The target is a YtkA-like domain-containing protein from the bacterial candidate phyla: MRAALLGLGLLAVGCSPPAPQAVAVDVSCVPESRPLRRLCTVRITDRQTGAAVRGATVTLHADMPSMPMAHSVPPAPAAPGAEPGVYRGVVELEMRGRWVVAVRIAGPVNDQVTHTIDIE

The starting design is a 65-residue minibinder: DEETLRRYRRFFRRFHDYMRELRREIRQATSEEELAELREAMEEARQEYRRQRRFYREFRRENFQ

Modelled complex:
Amino acid sequence: MRAALLGLGLLAVGCSPPAPQAVAVDVSCVPESRPLRRLCTVRITDRQTGAAVRGATVTLHADMPSMPMAHSVPPAPAAPGAEPGVYRGVVELEMRGRWVVAVRIAGPVNDQVTHTIDIE
Amino acid sequence: DEETLRRYRRFFRRFHDYMRELRREIRQATSEEELAELREAMEEARQEYRRQRRFYREFRRENFQ
């Protein structure tokens, strides 16, 4: 009587192609106004064509890898600028030391890359 | 600068909390691999703590001269 329930539930996986792996993401973060304030510029392009990737939602998540539970830096948006495929956002870091910014990209593509910032 | 001082105090407090959590996890570890990872995390945190202590001492010297 219950044989009809077991055969169909597991065949729904694998429908999502890994197309987001086909983008190139370039990240640079530079000091702005204060040593702990970083302006991060994120450029997203199609790896095959070199075309700019527009319309992405980009967020910046900073943490100290040596103490991953100690951060209080809120996620910051990286907004699209005038140049297609370029997104900029500001991260307020808390102290000198090594920081990692996880750049999370969603929308037309989905990807995550990391960028290391050393503040001496 | 009072903001900088507050940031150091917060860091030191969080370091102690983090070390407490890692020690708890070490007591609960069930594999040698898990234990090694936790010990490495502790050493990494201790190195960062020592670095931040140096920065804090430098900050104190500069602001009390």

The site is built mostly from two target loops. One carries S66, M67, P68 and A70, offering nonpolar surface and backbone groups for hydrogen bonding. In the other, M95 lies between acidic E94 and basic R96. The binder's first helix reaches both loops through R7, R10, F11, R14, F15 and Y18, and its second helix adds E48, Q52, F55 and E58.

All structures and outcomes here come from computation, and none has been measured. Each mutant is built on, and compared with, the best design so far: the incumbent.

## Mutant 1: E21W and E58A

With E21W and E58A, engagement with the target likely fades. The binder's E21, on helix 1, has no steady partner, while E58, on helix 2, forms a salt bridge with target R96. Alanine cannot keep that charge pair, which may explain the loss, but the mutant has no reliable pose and the tryptophan could also contribute.

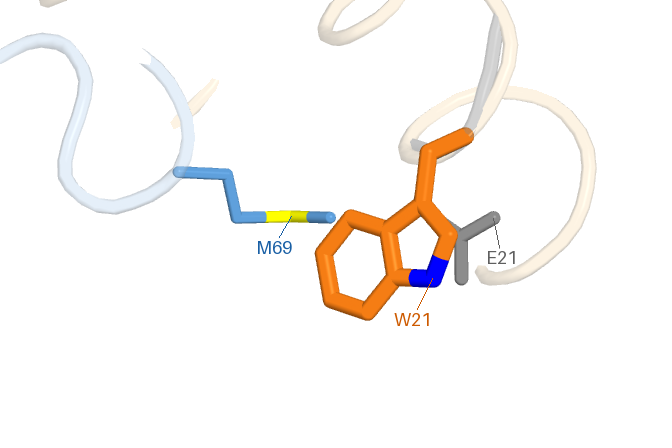
E21W near target M69, overlaid on the earlier pose, with the old side chain gray, the new one orange and the target blue. Here and below, any dashes link polar atoms that lie close in one sampled model; the text counts only contacts that most of the models share.

## Mutant 2: R14L

In silico, R14L improves affinity over the incumbent. On helix 1, the arginine pairs with target E94, rests against A70 and hydrogen-bonds to its backbone. Leucine keeps only the packing, so a compact nonpolar side chain seems sufficient here. Meanwhile, binder R51 gains contact with target G97 and salt bridges to D118 and E120, suggesting that part of the benefit arises on the other helix. R14L is carried forward.

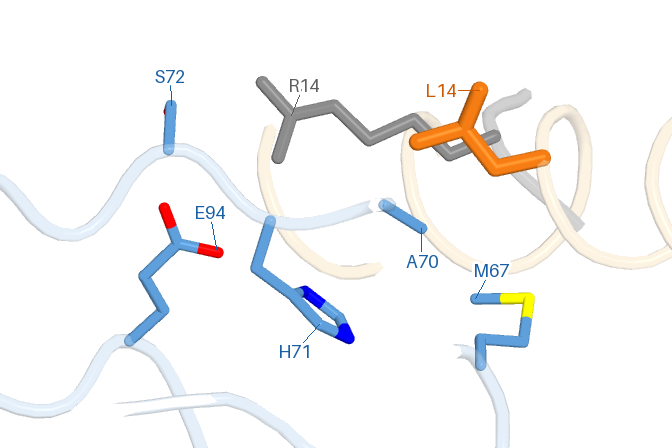
R14L among target M67, A70, H71, S72 and E94.

## Mutant 3: F15M and F55I

The F15M and F55I pair is predicted to underperform the incumbent by a wide margin. Binder F15 lies against target M67, and binder F55 against target R96. Both replacements are hydrophobic, but neither has a flat ring, so shape may matter. With no dependable pose, the two effects cannot be separated.

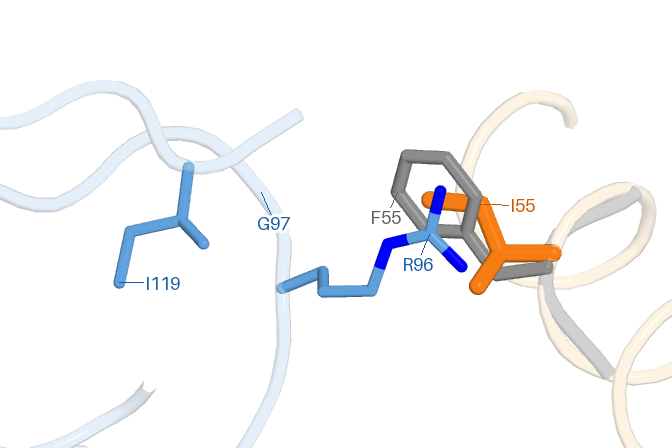
F55I overlaid on the earlier pose, beside target R96, G97 and I119.

## Mutant 4: R10W and E58K

With R10W and E58K, the modelled grip is far looser than before. In the incumbent, R10 hydrogen-bonds to the target's A70 backbone and pairs with its E94, while binder E58 pairs with target R96. Tryptophan removes one charge, and lysine reverses the other beside an arginine. Either could be costly, though the mutant's placement is uncertain.

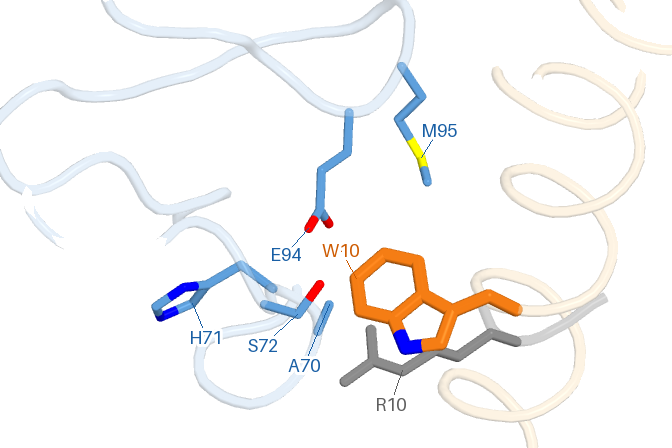
R10W with target A70, H71, S72, E94 and M95.

## Mutant 5: Y18W, E43R and E44D

With Y18W, E43R and E44D, engagement likely intensifies. On helix 1, tryptophan keeps the tyrosine's contacts with target M67 and P68, reaches M69 and adds a hydrogen bond to the S66 backbone. Its broad ring and NH donor seem well suited to this loop.

On helix 2, D44 retains the glutamate's salt bridge to target R98 and also nestles against S66, while position 43 has no steady contact before or after. The credit cannot be divided, and all three mutations join the incumbent.

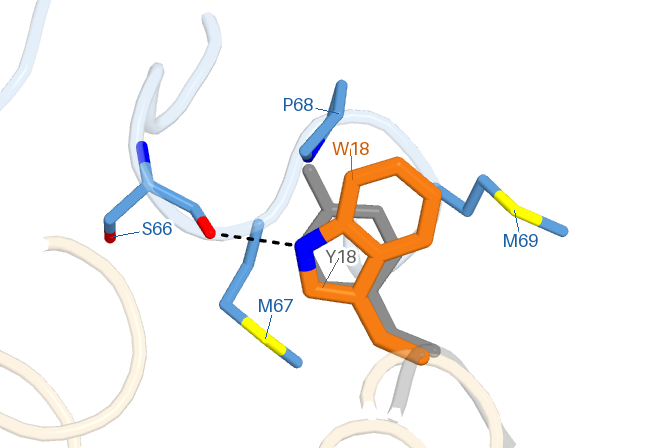
Y18W beside target S66, M67, P68 and M69.

## Mutant 6: E48D and F55L

Computed affinity declines sharply with E48D and F55L. Both sit on helix 2, where E48 touches target M64 and S66, and F55 now touches target R96 and E120. Aspartate keeps the charge with less reach, and leucine gives up the ring. Lost packing is plausible, but there is no trustworthy pose to confirm it.

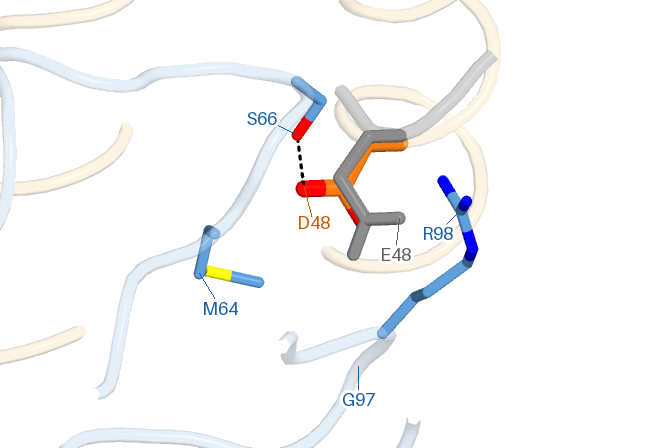
E48D with target M64, S66, G97 and R98.

## Mutant 7: R10S and D44E

Together, R10S and D44E are expected to underperform the incumbent. Serine loses the arginine's hydrogen bond to the target's A70 backbone. Glutamate at 44 meets target P65 instead of S66 and R98. Binder R51 also loses both salt bridges and ends up near target R98, a like charge. Since glutamate paired with R98 in an earlier incumbent, its length alone is an unlikely explanation.

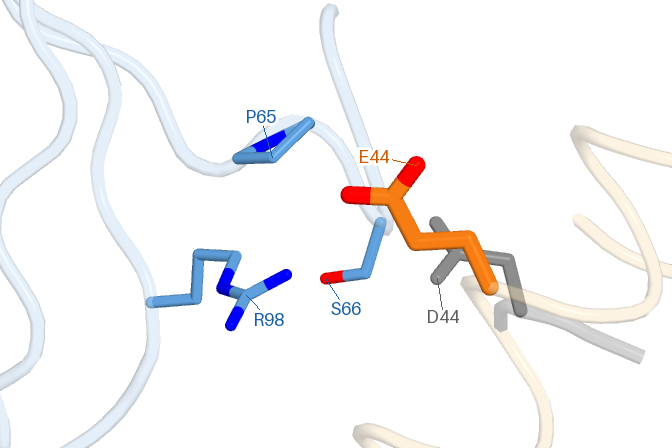
D44E beside target P65, S66 and R98.

## Mutant 8: A45K and R51L

A45K and R51L leave the predicted grip much looser. Binder A45 only grazes target S66, whereas R51 pairs with target D118 and E120. Leucine cannot make those salt bridges, and a long lysine may crowd the loop. Both ideas are tentative, as no convincing pose emerges.

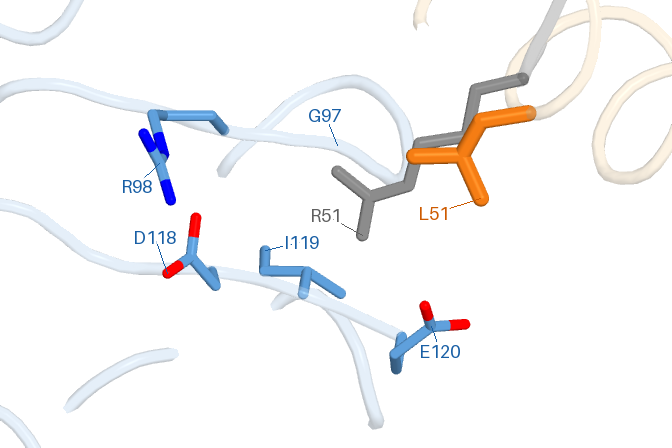
R51L with target G97, R98, D118, I119 and E120.

## Mutant 9: F55L

With F55L alone, engagement likely fades a great deal. The phenylalanine lies against target R96 and E120, and the leucine mutant cannot be placed with confidence. An aromatic face can stack against arginine in a way that leucine cannot, which may be the difference. This mutation could account for mutant 6 by itself, leaving the effect of E48D unknown.

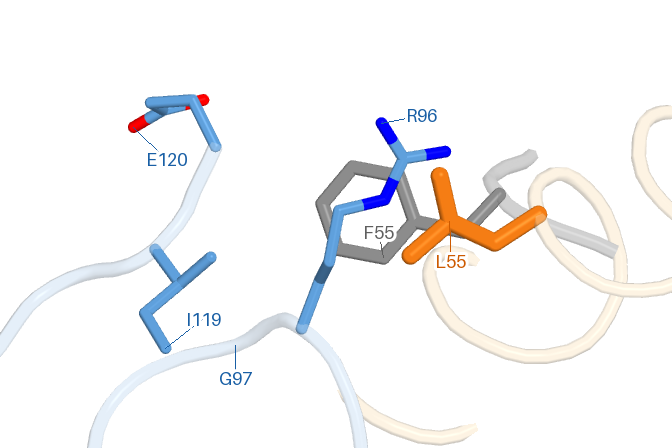
F55L beside target R96, G97, I119 and E120.

## Mutant 10: W18V and Q52F

In silico, W18V with Q52F drops affinity far below the incumbent's. Binder W18 covers target M67, P68 and M69 and bonds to the S66 backbone, while binder Q52 bonds to the backbone of target R96. Neither new side chain can form such hydrogen bonds, and valine covers much less surface. The pose is unresolved, but the hold on both loops may suffer.

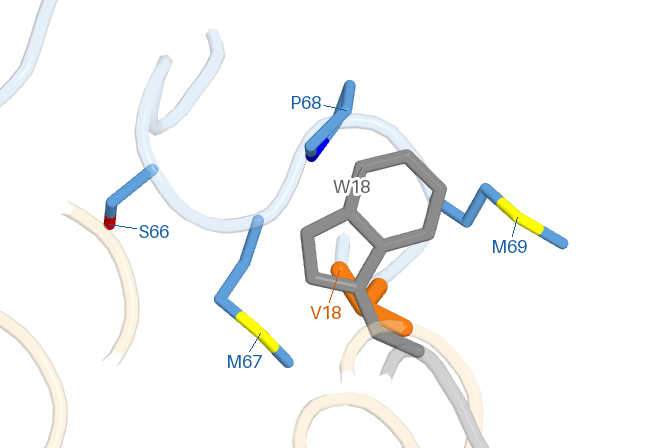
W18V overlaid on the earlier pose, with target S66, M67, P68 and M69.

## Mutant 11: R7D, R54H and E58A

The set R7D, R54H and E58A is predicted to trail the incumbent badly. Binder R7 leans on target E94 and hydrogen-bonds to its backbone, so aspartate would bring acid toward acid. E58A again removes the partner of target R96, while binder R54 has no steady contact to lose. Charge mismatch is a reasonable guess, without a firm pose to support it.

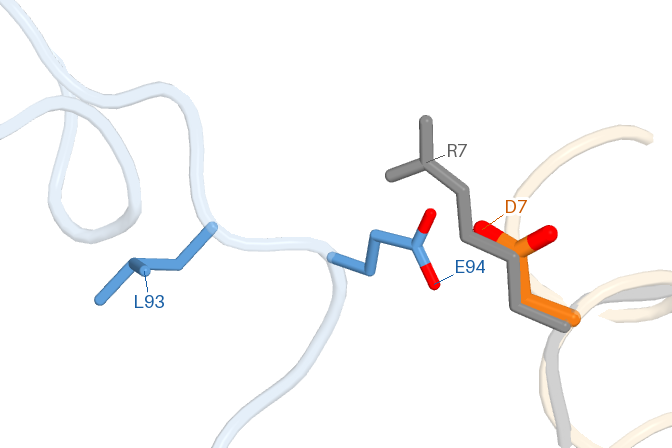
R7D overlaid on the earlier pose, near target L93 and E94.

## Mutant 12: M19Q

The M19Q mutant's modelled grip is looser than before. Neither methionine nor glutamine at this helix 1 position steadily touches the target, although binder D44 loses its contact with target S66. The contacts do not really explain this result.

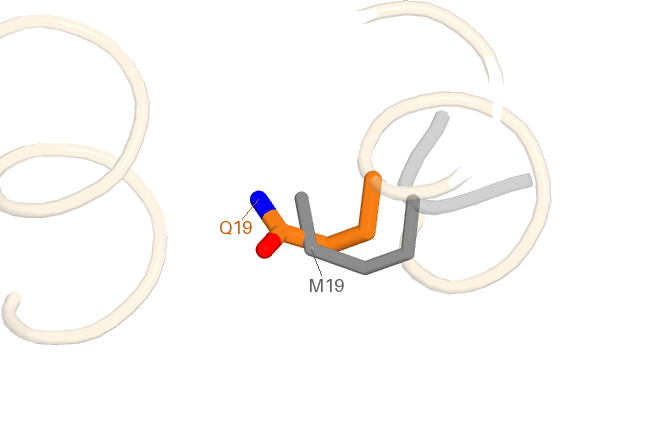
M19Q, with no target residue close enough to draw.

## Mutant 13: F11V, D44W and F55Y

With F11V, D44W and F55Y, engagement likely falls away steeply. Binder F11 sits among target M67, H71 and M95, spanning both loops, and valine would fill less of that space. D44W removes the charge facing target R98, and F55Y adds a hydroxyl near target R96 and E120. The pose is unreliable, and no single mutation can be blamed.

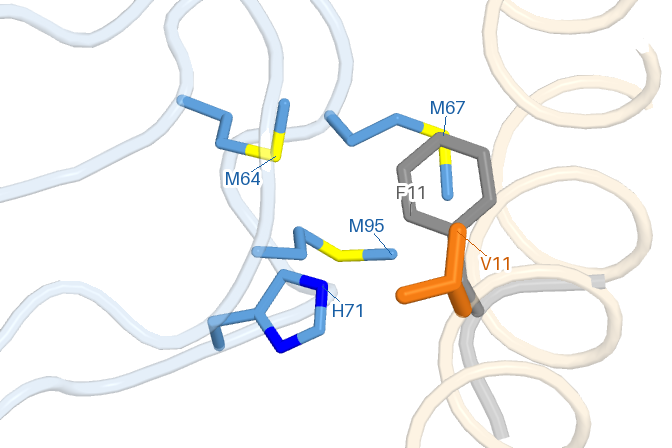
F11V overlaid on the earlier pose, among target M64, M67, H71 and M95.

## Mutant 14: R7F

R7F sends computed affinity far below the incumbent's. Phenylalanine might still touch target E94, but it offers neither arginine's hydrogen bond to that backbone nor a positive charge. Although the mutant has no clear pose, the result suggests that this position needs more than bulk, consistent with the R7D-containing mutant.

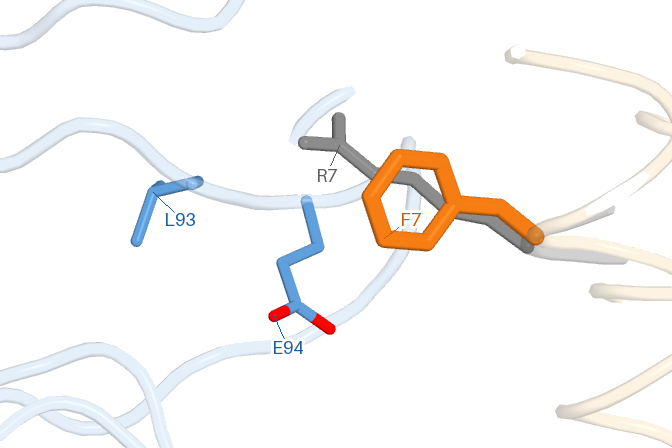
R7F overlaid on the earlier pose, near target L93 and E94.

## Mutant 15: Y8D

Y8D is expected to underperform the incumbent severely. The tyrosine, on helix 1, rests against target M95. A short, charged aspartate is probably a poor partner for that greasy side chain, though its actual placement is uncertain.

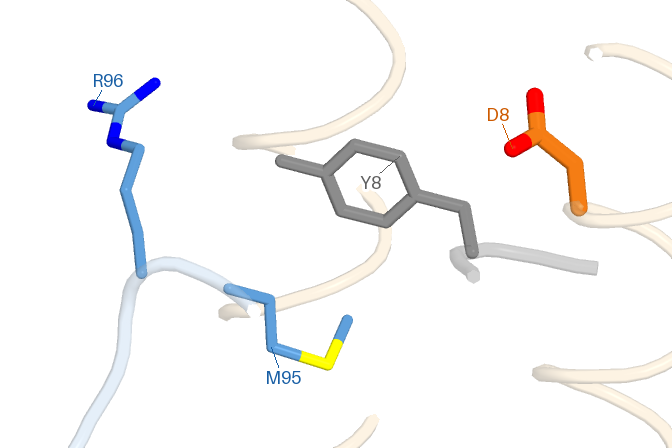
Y8D overlaid on the earlier pose, beside target M95 and R96.

## Mutant 16: T4M and E25Q

With T4M and E25Q, the predicted grip is tighter than before. Near the start of helix 1, threonine has no steady partner, but the longer methionine reaches target M95, joining binder Y8 and F11 around it. Position 25 makes no lasting contact in either form. Added nonpolar packing is the more visible explanation, though neither mutation is tested alone. Both are carried forward.

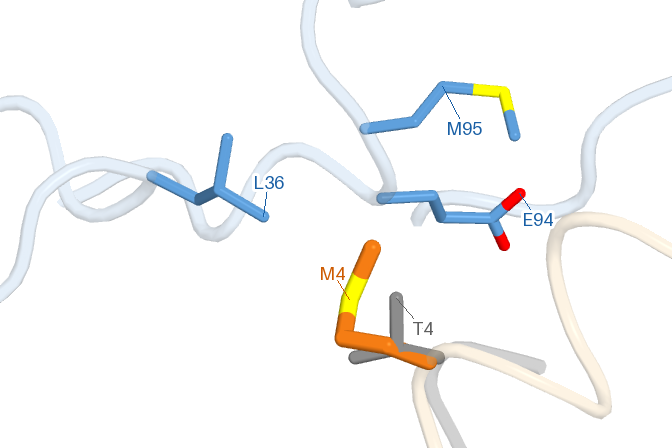
T4M with target L36, E94 and M95.

## Mutant 17: D44Y, E48T and R51Q

With D44Y, E48T and R51Q, engagement likely fades dramatically. Tyrosine touches target P65 and S66 but forfeits the salt bridge to R98. Threonine hydrogen-bonds to target S66 but loses M64. Glutamine merely brushes target G97 and E120, where arginine paired with D118 and E120.

Elsewhere, binder L14 gains target M67, and binder F55 loses target E120. The new contacts apparently cannot make up for the lost charge pairs and packing along helix 2.

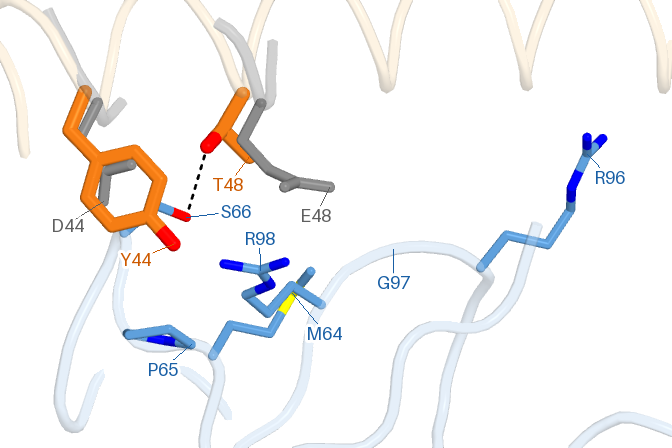
D44Y and E48T with target M64, P65, S66, R96, G97 and R98.

## Mutant 18: R10Y

In silico, R10Y lowers affinity steeply. Arginine hydrogen-bonds to the backbone of target A70, which tyrosine only skims. Binder D44 also loses target S66 and R98, and binder Q52 loses target M95. Serine and tryptophan here appeared in losing mutants too, so the arginine may help seat the whole binder.

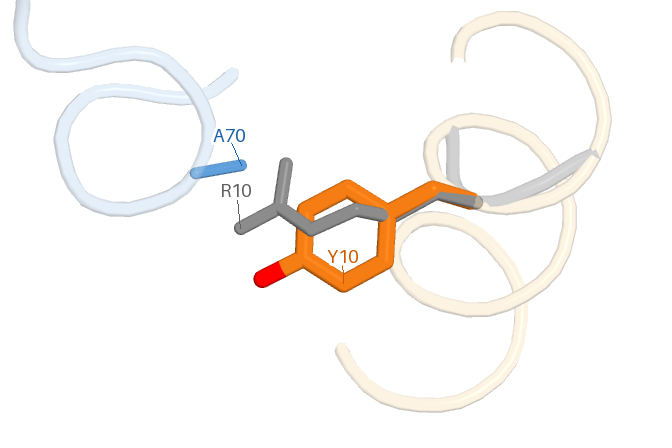
R10Y near target A70, with the old binder overlaid on the new pose.

## Mutant 19: F55W

F55W is predicted to roughly match the incumbent. Tryptophan preserves the contacts with target R96 and E120 and adds G97. Set beside F55L, this suggests that an aromatic face matters, while a larger one brings no clear benefit. The incumbent keeps F55.

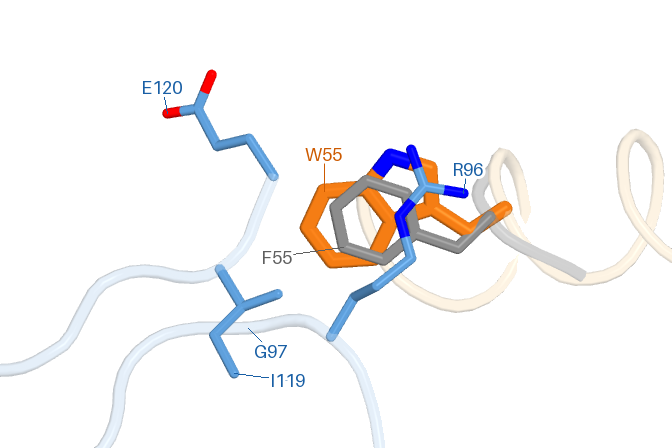
F55W beside target R96, G97, I119 and E120.

## The final design

The best design overall is mutant 16: DEEMLRRYRRFFRLFHDWMRELRRQIRQATSEEELAELREAMRDARQEYRRQRRFYREFRRENFQ

It carries T4M, R14L, Y18W, E25Q, E43R and E44D. Its predicted binding is far better than the starting design's, and its interface is modelled with confidence.

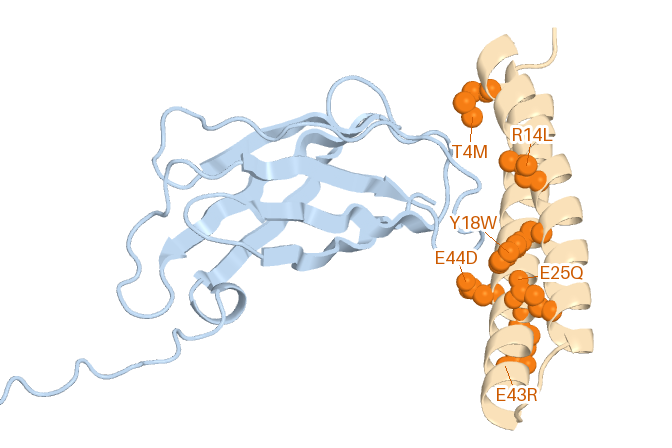
The final complex, with the target pale blue, the binder pale orange and the side chains that differ from the start as orange spheres.

## What this target wants

On helix 1, the predictions favor nonpolar cover for the target's methionines: binder M4, Y8 and F11 around target M95, and binder F11, F15 and W18 around target M67. Leucine is preferred to arginine at position 14, against target A70. Of these positions, only 8 and 14 are tested alone.

The favored design also supplies hydrogen bonds to the target's loop backbones, from binder R7, R10, W18 and Q52 to target E94, A70, S66 and R96, respectively. On helix 2 it matches charges, with binder D44 facing target R98, binder R51 facing target D118 and E120, and binder E58 facing target R96, although the support for these pairs comes from combined mutations. Binder E48 rests against target M64 and S66, and position 55 does best with phenylalanine or tryptophan against target R96.

The predictions argue most directly against aromatic replacements for the binder's R7 or R10, aspartate at 8, leucine at 55 and, for unclear reasons, glutamine at 19. More tentatively, they discourage shrinking F11 or W18 and giving up the salt bridges on helix 2.